Student: The target is a lipocalin-like domain-containing protein from Flavobacterium: MKKLAVLLMSIGLFVSSCSSNDNNDNDNGGGKQDVSIIGKWELTKRGNILNGTELLLPITPEGGCSNDQIDFLENGNYKEIQYEYVNSKCKEYNNDGTWSKSNNILKNKDVLNNEFIYEILRLDETTLRLKITNGNDNTIYALTEYTRK

The starting nanobody, numbered sequentially along its chain, is: QVQLVESGGGLVQAGGSLKVSCAASGRTLSTFTVAWFRQAPGKEREFVSGIYRSGITLYADSVKGRFTISRDNTKNTVSLQMDSLKPEDTAVYYCAAIDIGGGRGPRFTLDIYWGQGTQVTVSS

Structure prediction before any mutation:
Amino acid sequence: MKKLAVLLMSIGLFVSSCSSNDNNDNDNGGGKQDVSIIGKWELTKRGNILNGTELLLPITPEGGCSNDQIDFLENGNYKEIQYEYVNSKCKEYNNDGTWSKSNNILKNKDVLNNEFIYEILRLDETTLRLKITNGNDNTIYALTEYTRK
Amino acid sequence: QVQLVESGGGLVQAGGSLKVSCAASGRTLSTFTVAWFRQAPGKEREFVSGIYRSGITLYADSVKGRFTISRDNTKNTVSLQMDSLKPEDTAVYYCAAIDIGGGRGPRFTLDIYWGQGTQVTVSS
Repeated sequence: MKKLAVLLMSIGLFVSSCSSNDNNDNDNGGGKQDVSIIGKWELTKRGNILNGTELLLPITPEGGCSNDQIDFLENGNYKEIQYEYVNSKCKEYNNDGTWSKSNNILKNKDVLNNEFIYEILRLDETTLRLKITNGNDNTIYALTEYTRK
Repeated sequence: QVQLVESGGGLVQAGGSLKVSCAASGRTLSTFTVAWFRQAPGKEREFVSGIYRSGITLYADSVKGRFTISRDNTKNTVSLQMDSLKPEDTAVYYCAAIDIGGGRGPRFTLDIYWGQGTQVTVSS
């Protein structure tokens, strides 16, 4: 990937600048965000940052239910499936919304227009980790971590 | 909703010990990360100790080795045993119950529930 990026710069001359609007070079490694959030993710860990110390622990769904999932679609929509153990059965809930990403900020909006803003702490081929604060205390944070399906 | 009440504060001489407790009603504390904070007059609130849902504990450097946090799920309490107390430990001690609320996945939030505080005074 780096070799291809270096080669392209050598061939493309000094003034060639390409818009990344439609690039299929999602994995050209020049920037800090060369992996796409597009695709299916499984919610596998939750935790907190407390006094600068991060602790993430695996989620063990009640009753052996599936982990929650989210699919970030290229059209700007997301589809979420949540599972809850109710009356000895795993009940599935489907939630839709829209997403946008700018740098390390992910904004999600549900069908009621509630907006949720997260900092992306990690996004690579396997892992998406999100951070949020309640806005009134910058020493306590919540974390979720997804694993790519 | 969870409601938190701290107790066990008081006046003690330097070198002494106190135990403060945080009792919860409405919900069990076993589902929360619980932390103790303290605030001395004229200072910002500062972290003292925490216990995660897993049982893993964390301490501020200034209290490590002197303070011990513990959880009692039978009594629905989290306690802070404070040994070798110093005048600089004088503060109002608050417990906080910390949860990830709202939805799950793309709509999660951070929920923090605070107690009213208990005064600890360490005389020299």

Tutor: All structures and outcomes here are predictions, and real binding may differ.

Student: Binder T33, in CDR1, hydrogen-bonds to target N48, and the backbone of G105, in CDR3, to target Y146. Is T33G+G105A predicted to bind more weakly or more strongly?

Tutor: Much more weakly, by prediction. No reliable pose emerges. Losing the hydroxyl or restricting the loop could be responsible, but the replacements can't be separated.

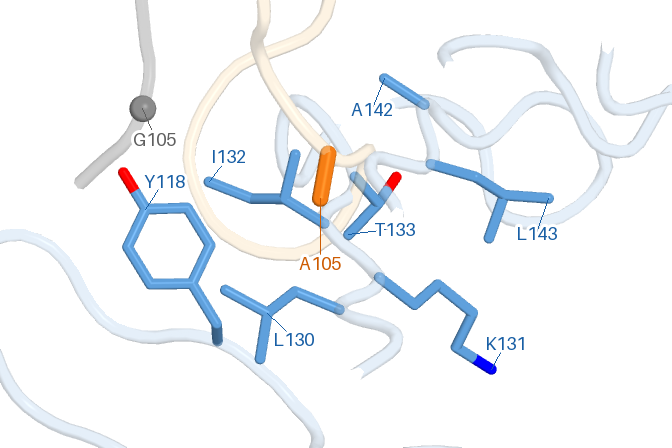
G105A overlaid on the earlier pose near target Y118 and I132, with the old side chain gray, the new orange and the target blue. Here and below, any dashes link polar atoms that lie close in one sampled model; the discussion ignores those that don't recur across predictions.

Student: In CDR3, R107 forms a salt bridge with target E80, packs against D110 and F116, and bonds through its backbone to Y118. Does R107G cost us predicted binding?

Tutor: Yes, binding is predicted to fall, and the placement becomes uncertain. Glycine probably lacks the reach and charge this site uses.

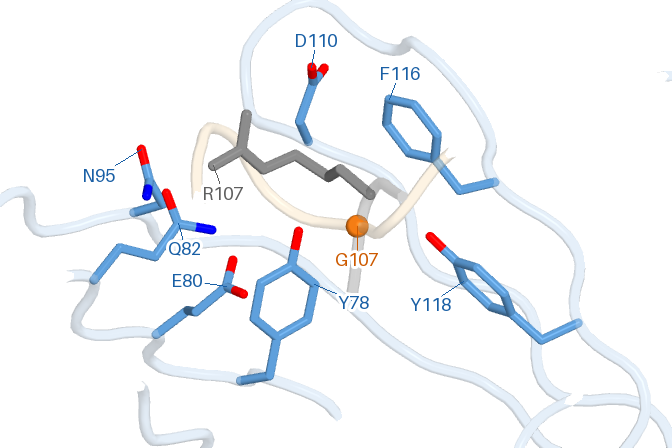
R107G near target E80, D110 and F116.

Student: Also in CDR3, F108 lies against target Y118, L130, I132, A142 and T144, and T109 against F116. Is the effect of F108Y+T109E on computed affinity positive, negative or null?

Tutor: Positive, by prediction, so this becomes the template. The pose shifts: Y108 meets target L43, R46 and T144 and hydrogen-bonds to D68 and Q82, while E109 only grazes R46. The bonds from binder T33 and G105 disappear. The new hydroxyl plausibly anchors the loop, though this pair can't establish that.

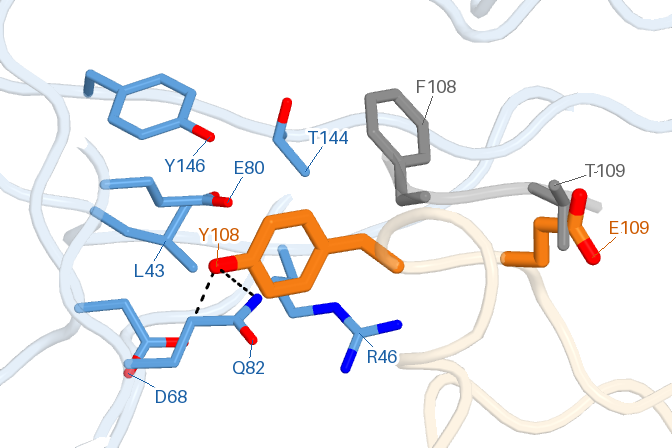
F108Y+T109E near target R46, D68 and Q82.

Student: Binder R107 now rests on target F116. Predict the consequence of R107H for engagement.

Tutor: Weaker engagement is expected. Histidine still touches F116, but binder I100 and Y108 lose their backbone bonds to target R46. The shorter side chain may seat the loop differently.

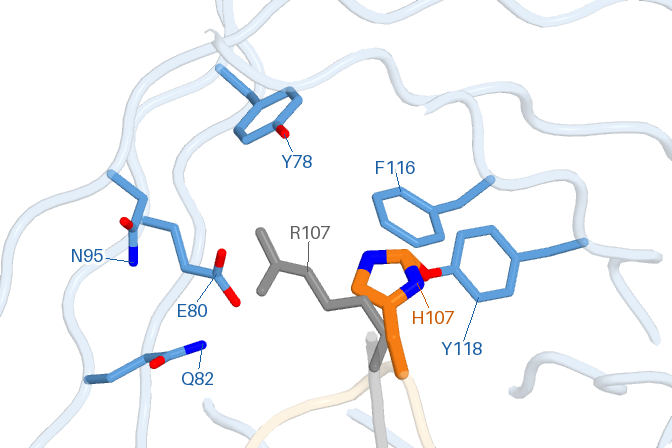
R107H near target F116.

Student: Binder Y108 sits among target L43, R46 and T144, bonding to D68 and Q82. Does Y108D leave modelled binding intact?

Tutor: No, it is predicted to impair binding severely, with no dependable pose. Aspartate removes the ring and may bring negative charge too near target D68.

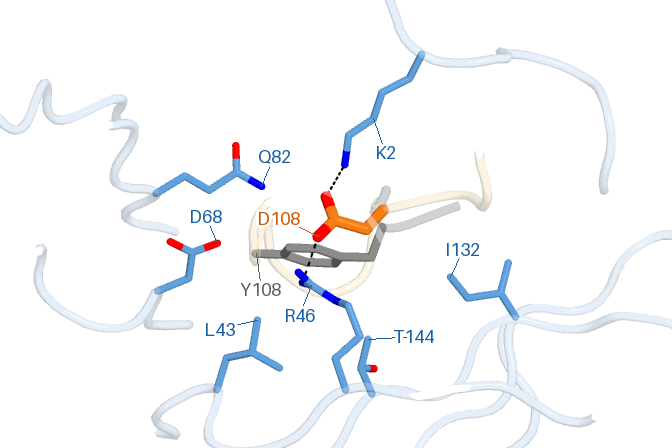
Y108D near target R46, D68 and Q82.

Student: L110, in CDR3, touches target N48 and A142. Is L110I expected to bind more weakly or more strongly?

Tutor: More weakly, as modelled. Isoleucine keeps A142 but loses N48, and binder I100 loses its bond to target R46. A new salt bridge from binder R104 to target E84 doesn't compensate. Branching nearer the backbone may fit poorly here.

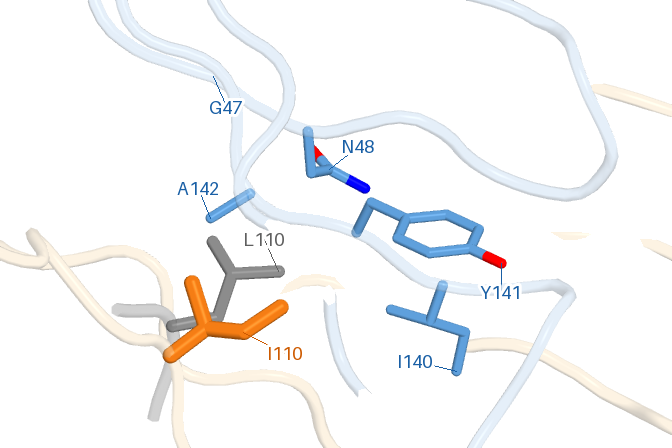
L110I near target N48 and A142.

Student: Binder T33 now only brushes target N48, L50 and L55, while Y108 bonds to target D68 and Q82. Does T33N+Y108N cost us anything?

Tutor: Yes, a large loss is expected, with no settled pose. Asparagine at 108 is probably too short to replace tyrosine, though T33N may contribute.

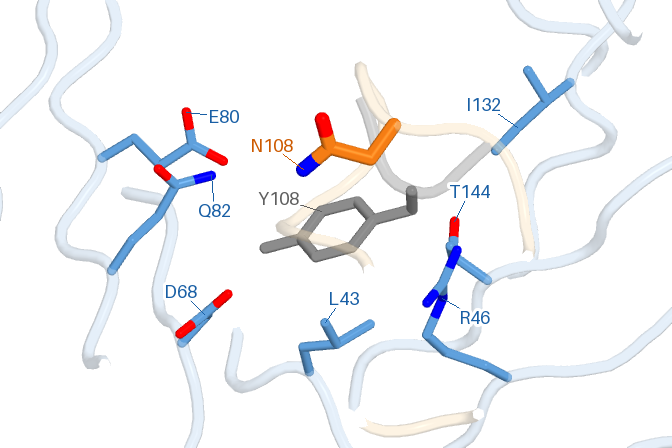
Y108N near target L43, D68 and Q82.

Student: I98, in CDR3, leans on target I140, and Y108 on target L43, R46 and T144. Is I98T+Y108D positive, negative or null for predicted affinity?

Tutor: Strongly negative in the prediction, and no clear pose forms. Y108D does that alone, so we learn little about I98T.

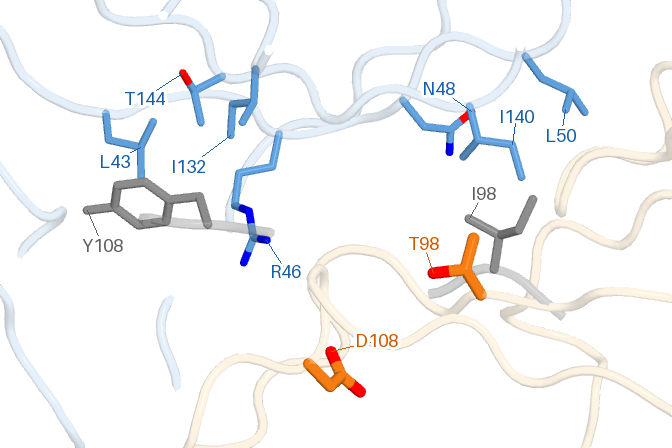
I98T+Y108D overlaid on the earlier pose near target R46 and I140.

Student: I100, in CDR3, packs against target R46 and G47, with a backbone bond to R46. Binder L110 touches target N48 and A142. What is I100S+L110R predicted to do to engagement?

Tutor: Probably weaken it greatly. The binder has no convincing placement. Both positions trade hydrophobic side chains for polar ones, and either could spoil the packing.

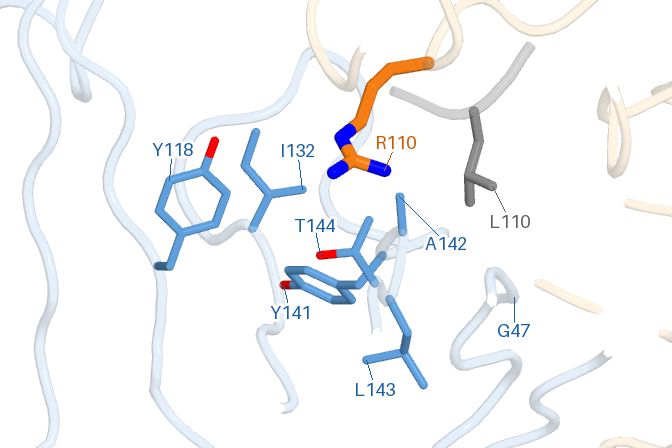
L110R near target Y141 and A142.

Student: With binder I100 on target R46 and G47, and P106, in CDR3, on target F116, does I100L+P106A leave computed binding intact?

Tutor: Yes, essentially untouched in the prediction, and the template stays. Leucine keeps the packing, though not the backbone bond, and alanine makes no steady contact. This suggests that another hydrophobic residue can serve at 100 and that proline is dispensable.

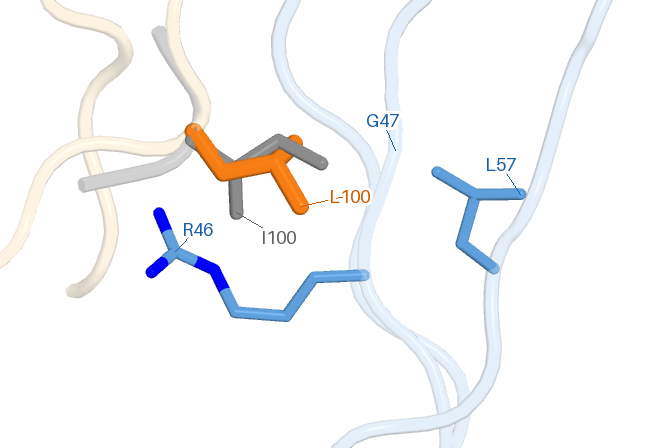
I100L near target R46 and G47.

Student: Binder P106 contacts target F116, and L110 contacts target N48 and A142. Is P106G+L110G predicted to bind more weakly or more strongly?

Tutor: Far more weakly, by prediction, and without a trustworthy pose. The glycines remove packing and may loosen CDR3, but their shares are unknown.

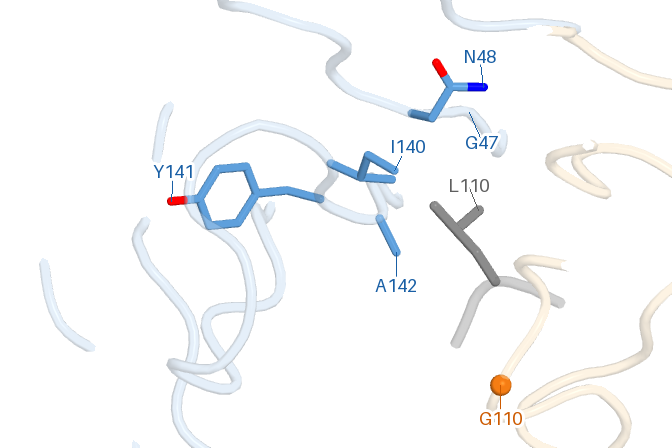
L110G overlaid on the earlier pose near target N48 and A142.

Student: Y52, in CDR2, packs against target L50 and L55 and hydrogen-bonds to N48 and the T53 backbone. Does Y52F cost us modelled binding?

Tutor: No, it is predicted to gain binding and becomes the template. Phenylalanine gives up those bonds but nestles against target L50, T53 and L55. Binder F47 also reaches target T139, and binder I98 reaches target N48. This leucine-rich patch seems to prefer a nonpolar ring.

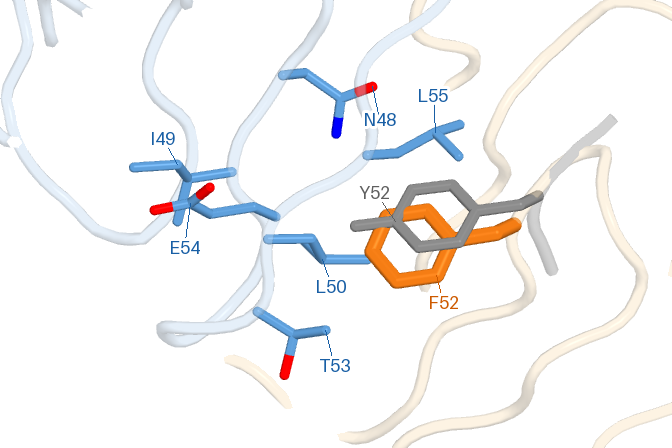
Y52F near target L50, T53 and L55.

Student: Binder G105 just skims target Q82. Is G105T positive, negative or null for predicted affinity?

Tutor: Null, as modelled, so it isn't kept. Threonine hydrogen-bonds to target E80 and Q82, and binder R45 gains a salt bridge with target D137. The contacts don't explain why nothing improves.

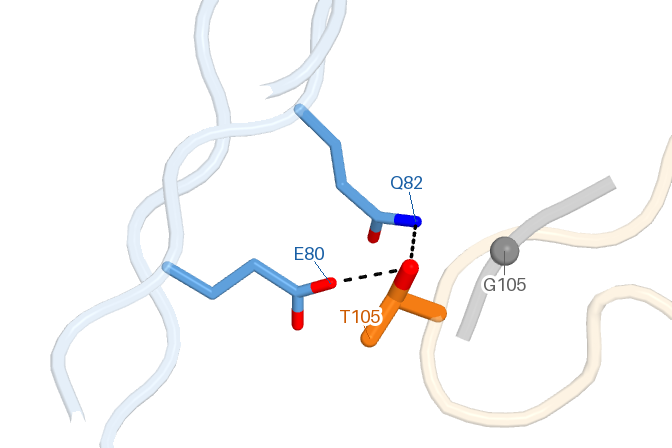
G105T near target E80 and Q82.

Student: Binder P106 now lies only lightly on target E80 and Q82, and R107 rests on target F116. Predict engagement for P106L+R107Q.

Tutor: It is expected to be weaker. Leucine packs against target I70, Y78 and E80, and glutamine keeps F116. But binder Y108 loses target L43 and its bonds to R46 and D68. Either replacement might draw the loop off that anchor.

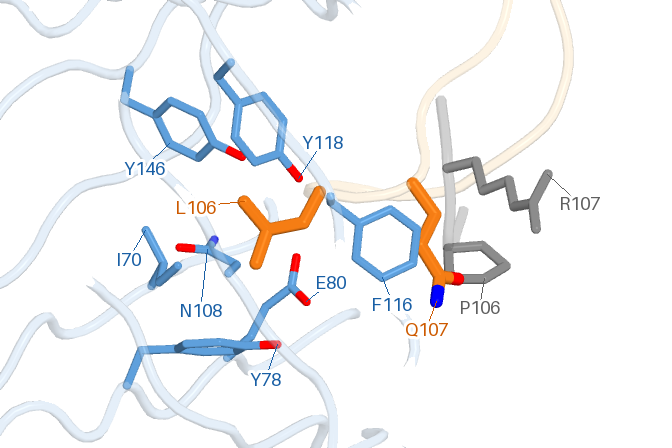
P106L+R107Q near target Y78, E80 and F116, with the old binder overlaid on the new pose.

Student: Binder Y108 packs against target L43, R46, D68 and T144, bonding to R46, D68 and Q82. Does Y108F leave computed binding intact?

Tutor: No, predicted binding drops. The ring keeps R46 and T144 and picks up I132 and A142, but those hydrogen bonds vanish, as do the backbone bonds from binder I100 and E109 to target R46. Only the hydroxyl is removed, which supports its anchoring role.

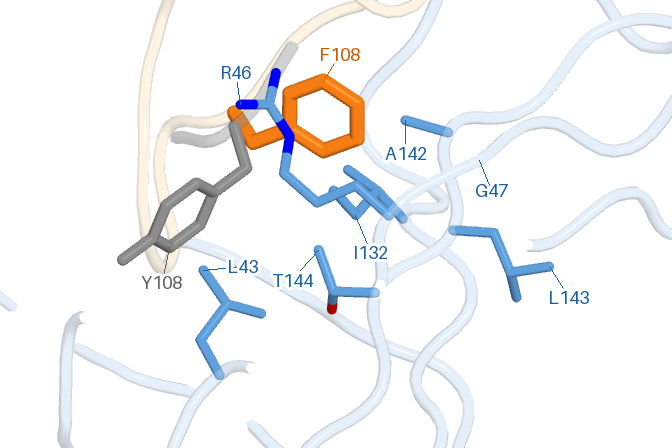
Y108F near target R46, I132 and A142.

Student: Which design is best overall?

Tutor: The one carrying Y52F+F108Y+T109E. It is predicted to bind far better than the start, though its modelled interface is only moderately certain. Its sequence is: QVQLVESGGGLVQAGGSLKVSCAASGRTLSTFTVAWFRQAPGKEREFVSGIFRSGITLYADSVKGRFTISRDNTKNTVSLQMDSLKPEDTAVYYCAAIDIGGGRGPRYELDIYWGQGTQVTVSS

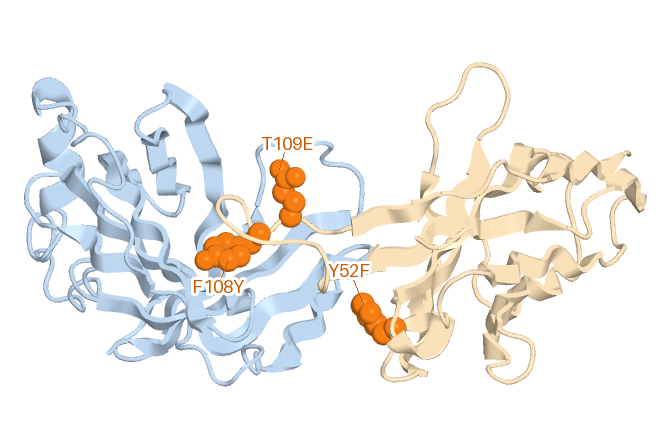
The final complex, with the target pale blue, the binder pale orange and the changed side chains as orange spheres.

Student: What does this target want from a binder?

Tutor: The predictions favor tyrosine at binder 108, with its ring against target L43, R46 and T144 and its hydroxyl toward D68 and Q82. They favor phenylalanine at 52, on target L50, T53 and L55, leucine at 110, against N48 and A142, and arginine at 107, beside F116. Isoleucine or leucine appears to suit binder 100.

In the final model, binder F37, I98 and I112 cover target I140, while the backbones of binder I100, G103, Y108 and E109 hold target R46. The predictions disfavor small polar residues at 108, shorter side chains at 107, and replacements that add contacts elsewhere while pulling CDR3 away from target R46.